Substitutions in a minibinder against a Methylobacterium DUF6894 protein

Target, a DUF6894 domain-containing protein from Methylobacterium: MPRYYFDVQNGDMVCDDRGTECPDLNGVKRHMKELIASLIWNTIQSHRDQLVCRILVRDQNGNVIYMSAVSYNGAWVDFSTRAA

Starting binder, 93 residues: SPREEVDEMMKKFIASLLDELEEAIEKGEPIPSPEEVERRVRKVIEEIKRQFPDNPEVAEFLDDIKSEMIKLLIAIAAAFAMAQAEAAAAKNH

Predicted complex (target, then binder):
């Protein structure tokens, strides 16, 4: 089963060293949504009033195959952006 | 633990909302209004409180974060509504 790595940039980049096995792109999108939901929940719990982050999905060869960005109180929100 | 269960319920609620927002953009369906978002947040908080009736710390925690949760999720839904409107405007010039 292919493994994908979900790097999170919120100021500094935090690289995903463990990765997650996903059977296909729908699996990748599902995991991305769970990750974004966790980031939002952490923001709420911390009484923070803003969340600005970018998530880059890398395959096993290190290629960025998918990207998403989250911003509120900012210019835009984008949960589905791809790069090849 | 009760706190871990609350965390998972909240993450699931938020993920479900994000799924709905993404689907609405894709299919051109209405984004939930601020009032509907608030109603859903209040409902999920009351549902969680009912699952832990003998744990006042859970109720206290949920009441503490309720305002921030409503505010943030309304802002997120509004961002999706703005993106949807911008896409429609670009089509029409």
């Amino acid at each position: 089963m292919p493994r994908y790595y979900f790097d999170v940039q919120n100021g500094d980049m935090v690289c995903d060293d463990r990765g997650t096995e996903c059977p296909d792109l729908n699996g990748v999108k599902r995991h991305m949504k769970e990750l974004i939901a966790s980031l939002i929940w952490n923001t709420i719990q911390s009484h923070r009033d803003q969340l600005v982050c970018r998530i880059l999905v890398r395959d096993q060869n290190g290629n960025v195959i998918y990207m998403s960005a989250v911003s509120y109180n900012g210019a835009w929100v984008d949960f589905s952006t791809r790069a090849a | 633990s009760p706190r871990e269960e609350v965390d998972e319920m909240m993450k699931k609620f938020i993920a479900s909302l994000l799924d709905e927002l993404e689907e609405a953009i894709e299919k051109g369906e209405p984004i939930p209004s601020p009032e509907e978002v608030e109603r859903r947040v209040r409902k999920v908080i009351e549902e969680i409180k009912r699952q832990f009736p003998d744990n006042p710390e859970v109720a206290e925690f949920l009441d503490d974060i309720k305002s921030e949760m409503i505010k943030l999720l309304i802002a997120i839904a509004a961002a999706f509504a703005m993106a949807q409107a911008e896409a429609a405007a670009a089509k029409n010039h």

The site centers on a target helix bearing K33, A37, I40, W41 and I44, with H47, Y72 and F79 nearby. The binder meets it with helices 1 and 3. All structures and outcomes here come from computation, not from experiment. Each mutant is made from, and compared with, the best design so far, called the reference. Substitutions are always in the binder.

1. Q: What is the predicted binding consequence of L72M? A: Improvement. In helix 3, L72 packs against target T43, I44 and Y72. Methionine keeps I44 and trades the others for D49 and Q50, perhaps because its flexible chain reaches farther. L72M is carried forward.

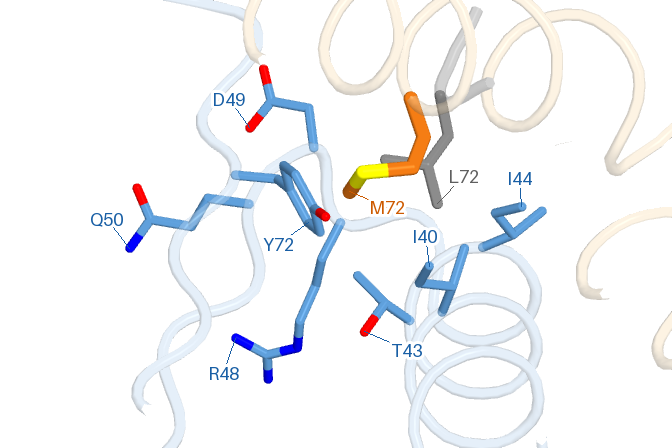
L72M (old side chain gray, new orange) with target residues in blue, including T43, I44, D49, Q50 and Y72. Dashes in these pictures mark polar contacts in a single prediction; only those that persist from model to model count as bonds in the text.

2. Q: With E22D and I65S together, is predicted binding lower or higher? A: Higher. In helix 1, D22 preserves the salt bridge to target K33 and adds packing there. In helix 3, the smaller S65 keeps target W41 but releases I44 and Q45. Binder M72 gains target I40 and Y72, and binder K71 hydrogen-bonds to the target's G74 backbone, while contacts with target H47 lapse. Neither substitution can be credited alone; both are kept.

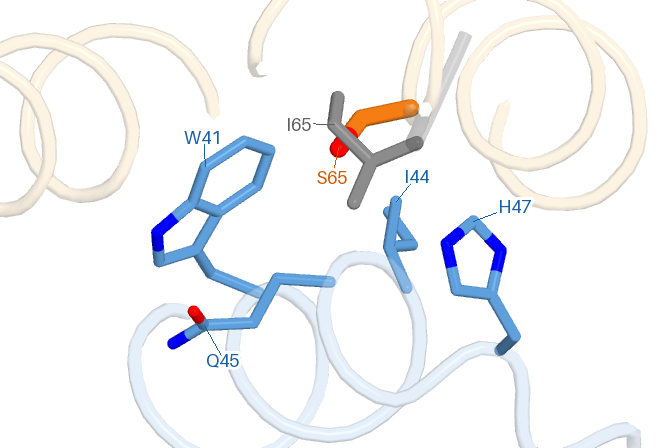
I65S with target W41, I44, Q45 and H47.

3. Q: Where does the A79D mutant stand in predicted binding? A: Behind the reference. A79, in helix 3, rests on target V77, whereas aspartate only grazes S71. Binder A75 and I76 also lose V77, suggesting that a charge suits this nonpolar patch poorly.

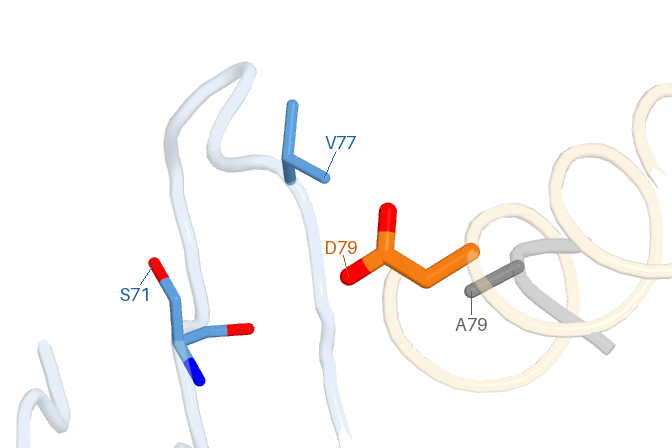
A79D with target S71 and V77.

4. Q: What does M82R do to modelled binding? A: It enhances binding. Both side chains at this helix 3 position merely brush target W76, and binder K71 loses its backbone hydrogen bond, so the contacts do not explain the gain. M82R joins the reference.

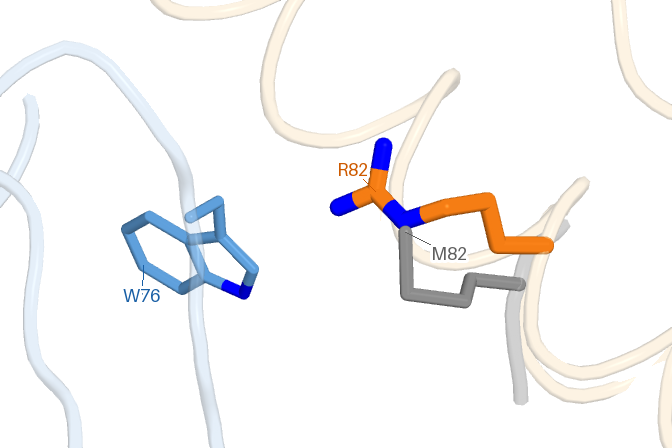
M82R with target W76.

5. Q: What happens to predicted affinity when I14A and M72E are introduced? A: It falls sharply, and the binder can no longer be placed with confidence. In the reference, I14 of helix 1 covers target A37, I40 and W41, while M72 contacts I40, I44, L51, Y72 and W76. Shrinking one and charging the other plausibly undermines the hydrophobic center, but their shares cannot be separated.

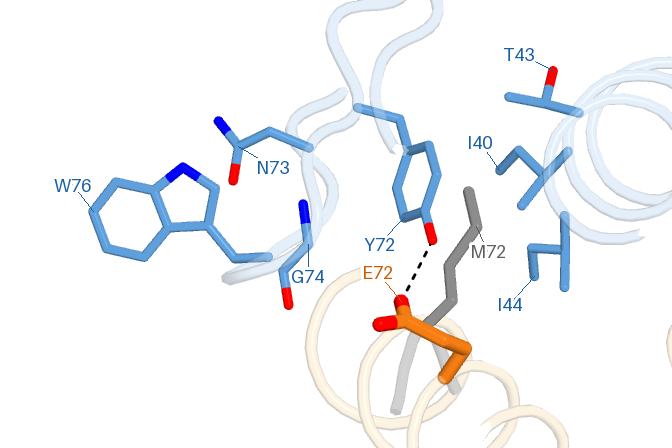
M72E with target residues including I40, I44, Y72 and W76.

6. Q: What effect on binding is predicted for M72I? A: Negligible. Isoleucine gives up target L51 and W76 but retains I40, I44 and Y72, apparently enough nonpolar contact. Binder E68 also gains a hydrogen bond to target Y72. The reference keeps methionine.

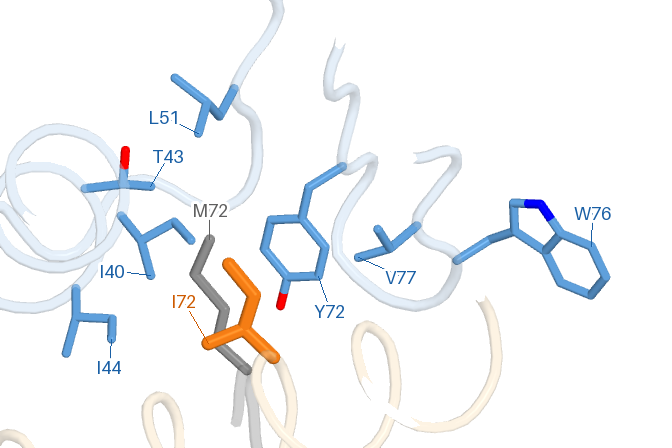
M72I with target residues including I40, I44, L51, Y72 and W76.

7. Q: After D7I, is computed binding lower or higher? A: Much lower. D7, in helix 1, both packs against target W41 and hydrogen-bonds to it. Isoleucine can only pack, and binder R3 loses its bond to target Q45 too. These polar links seem to supply something that hydrophobic contact cannot.

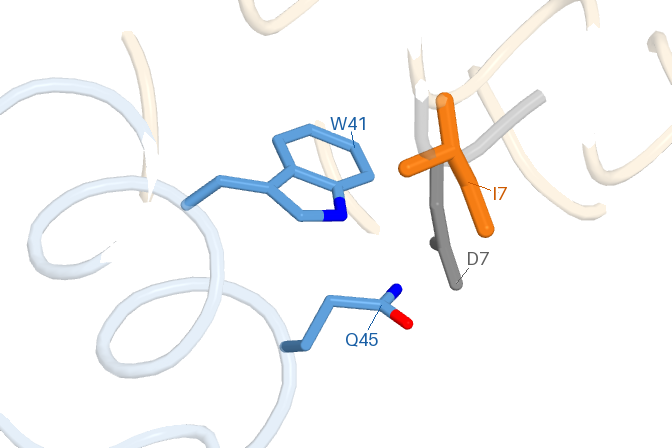
D7I with target W41 and Q45.

8. Q: How does the I14L mutant compare in predicted binding? A: It is about level with the reference. Leucine covers the same target A37, I40 and W41, so this spot appears to accept either branched shape. I14 stays.

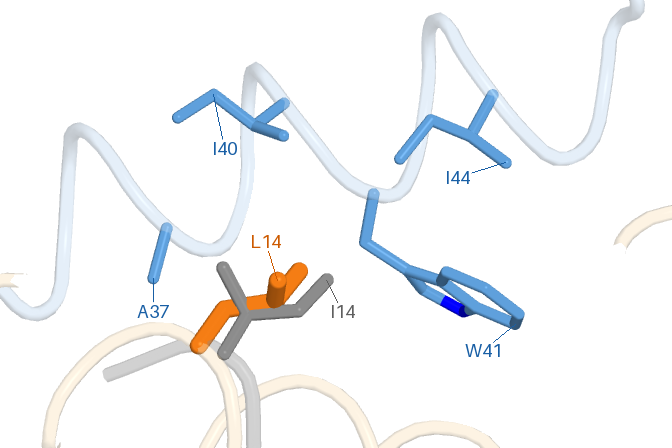
I14L with target A37, I40, W41 and I44.

9. Q: What does K11Y do to predicted binding? A: It impairs binding severely. K11, in helix 1, lies against target S38 and W41. Tyrosine contacts A37 and S38 instead, and binder S65 also loses W41. A rigid ring may be unable to follow the tryptophan as lysine's slender chain does.

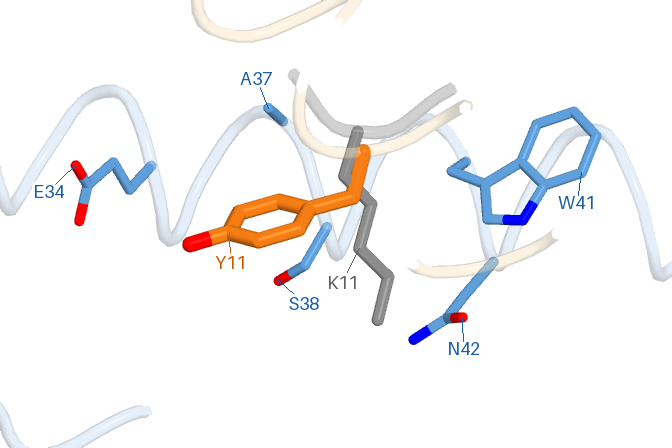
K11Y with target residues including A37, S38 and W41.

10. Q: What happens to expected affinity with E46A? A: It holds roughly steady. This position is in helix 2, where neither side chain makes lasting contact with the target, which probably explains the indifference. E46 is retained.

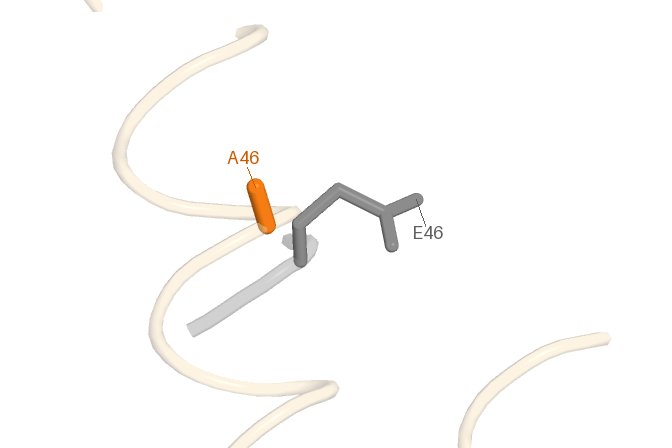
E46A, with no target residue near enough to be drawn.

11. Q: What verdict describes the predicted binding consequence of M10I with F80I? A: Decline. In helix 1, I10 packs on target W41 as methionine does. In helix 3, F80 lightly touches target W76 and D78, while I80 has no stable contact. The bond from binder R3 to target Q45 also disappears. Either substitution, or both, could be responsible.

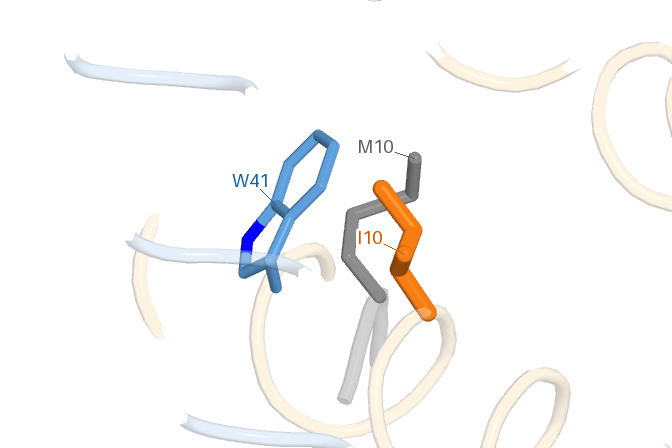
M10I with target W41.

12. Q: Does M69I leave modelled binding lower or higher? A: Lower. M69, in helix 3, packs against target I44, and isoleucine adds W41. However, binder R3, S65 and M72 lose target Q45, W41 and L51, respectively. The branched side chain may disturb its neighbors at a cost greater than its own gain.

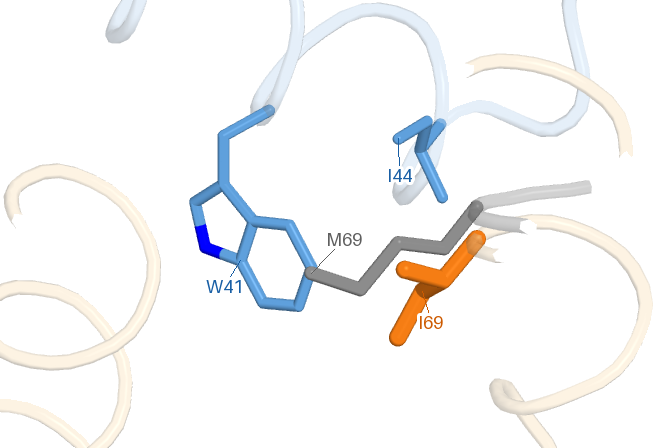
M69I with target W41 and I44.

13. Q: Where does predicted binding place the A75L mutant? A: Ahead of the reference. Binder A75, in helix 3, packs only against target Y72. Leucine extends to the target's own A75 and V77, and binder K71 regains its bond to the G74 backbone. The larger side chain likely fills spare room on this nonpolar surface. A75L is carried forward.

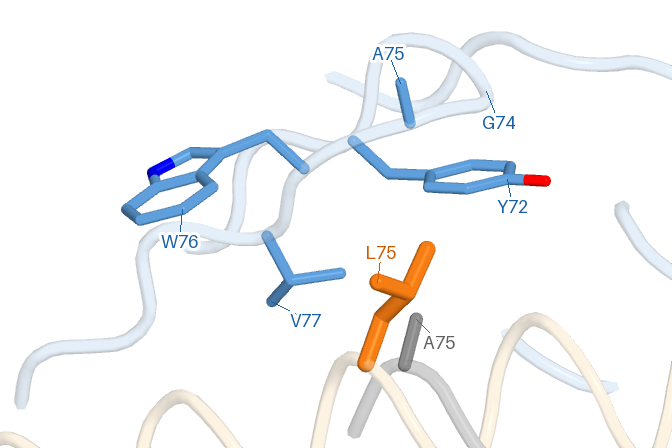
Binder A75L with target Y72, G74, A75, W76 and V77.

14. Q: What does E68D do to computed binding? A: It leaves binding essentially unchanged. The shorter acid in helix 3 stops packing against target H47 but still hydrogen-bonds to it, suggesting that this packing is dispensable. E68 stays.

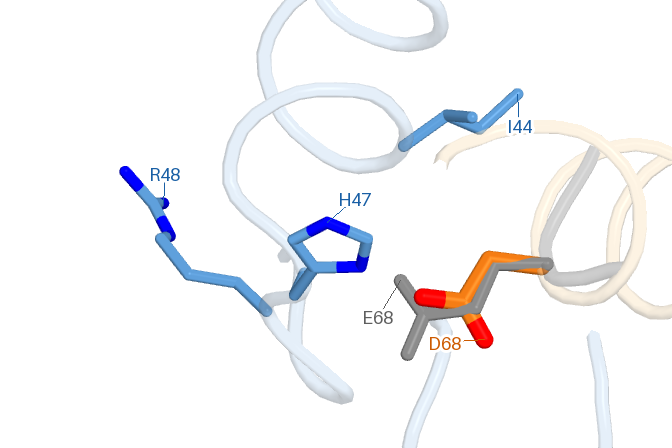
E68D with target I44, H47 and R48.

15. Q: What happens to predicted affinity when K11R and I76V are introduced? A: It falls. R11 keeps target S38 and W41. In helix 3, the shorter V76 keeps target V77 but exchanges I40 for F79, and binder S65 loses W41. Thinner coverage of I40 and W41 may be the cause, though neither substitution is tested alone.

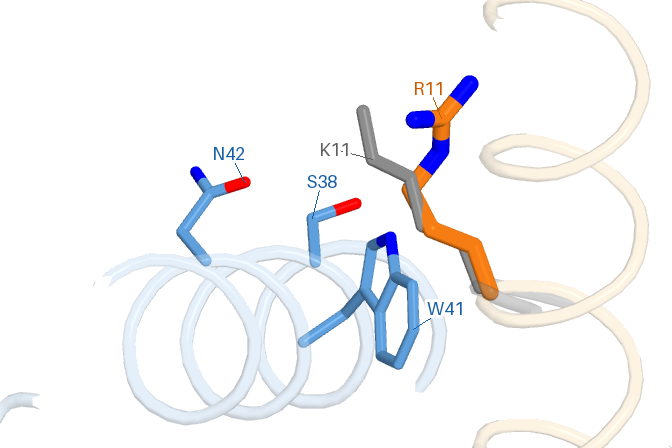
K11R with target S38, W41 and N42.

16. Q: In brief, what is the predicted binding consequence of M69H? A: A steep decline. Where methionine packs against target I44, histidine only skims I44 and Q45, and the binder shifts position. Binder S65, K71 and M72 lose target W41, G74 and I40, respectively. Together with M69I, this suggests that the position prefers a flexible, unbranched, nonpolar chain.

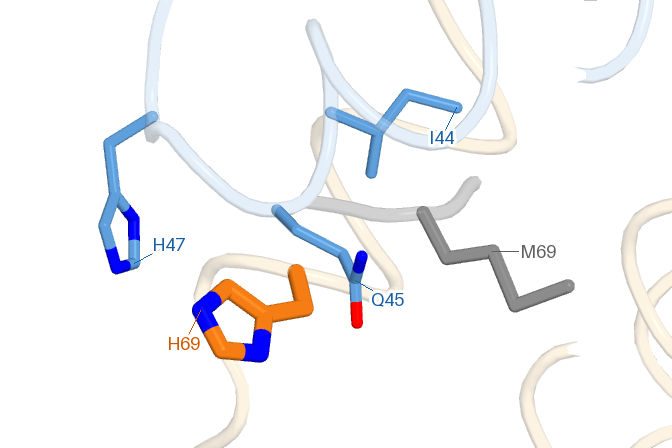
M69H with target I44, Q45 and H47, the old binder overlaid on the new pose.

The best design is mutant 13, which carries E22D, I65S, L72M, A75L and M82R. It is predicted to bind far better than the starting binder, with a confidently modelled interface.

Final binder: SPREEVDEMMKKFIASLLDELDEAIEKGEPIPSPEEVERRVRKVIEEIKRQFPDNPEVAEFLDDSKSEMIKMLILIAAAFARAQAEAAAAKNH

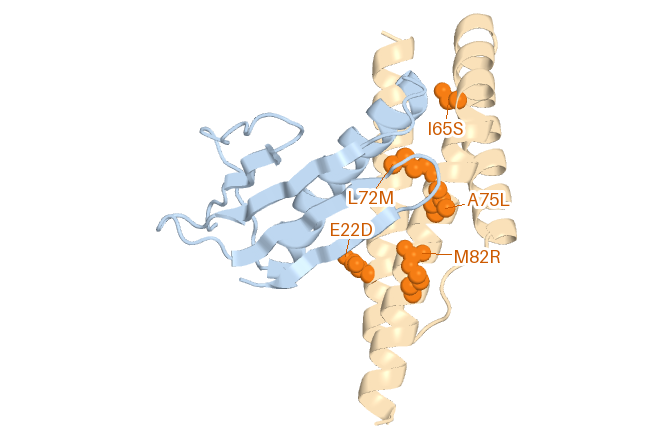
The final complex, with the target pale blue, the binder pale orange and side chains that differ from the start as orange spheres.

For this target, the predictions favor a nonpolar center over target A37, I40, W41 and I44: isoleucine or leucine at binder position 14, methionine at 69, and methionine or isoleucine at 72. Around target W41, they favor keeping binder D7 for its hydrogen bond and K11 for its packing. Toward target Y72 and V77, they favor leucine at binder 75 and alanine at 79. Arginine is preferred at binder 82, and in the final model it packs against target W76 and hydrogen-bonds to the V77 backbone.

Polar contacts complete the modelled interface: binder R3 meets target Q45, binder D19 and D22 pair with target K33, and either acid at binder 68 bonds to target H47. The predictions disfavor isoleucine at binder 7, tyrosine at 11, aspartate at 79, and isoleucine or histidine at 69. They also weigh against the pairs I14A with M72E, M10I with F80I, and K11R with I76V, whose individual effects remain unresolved.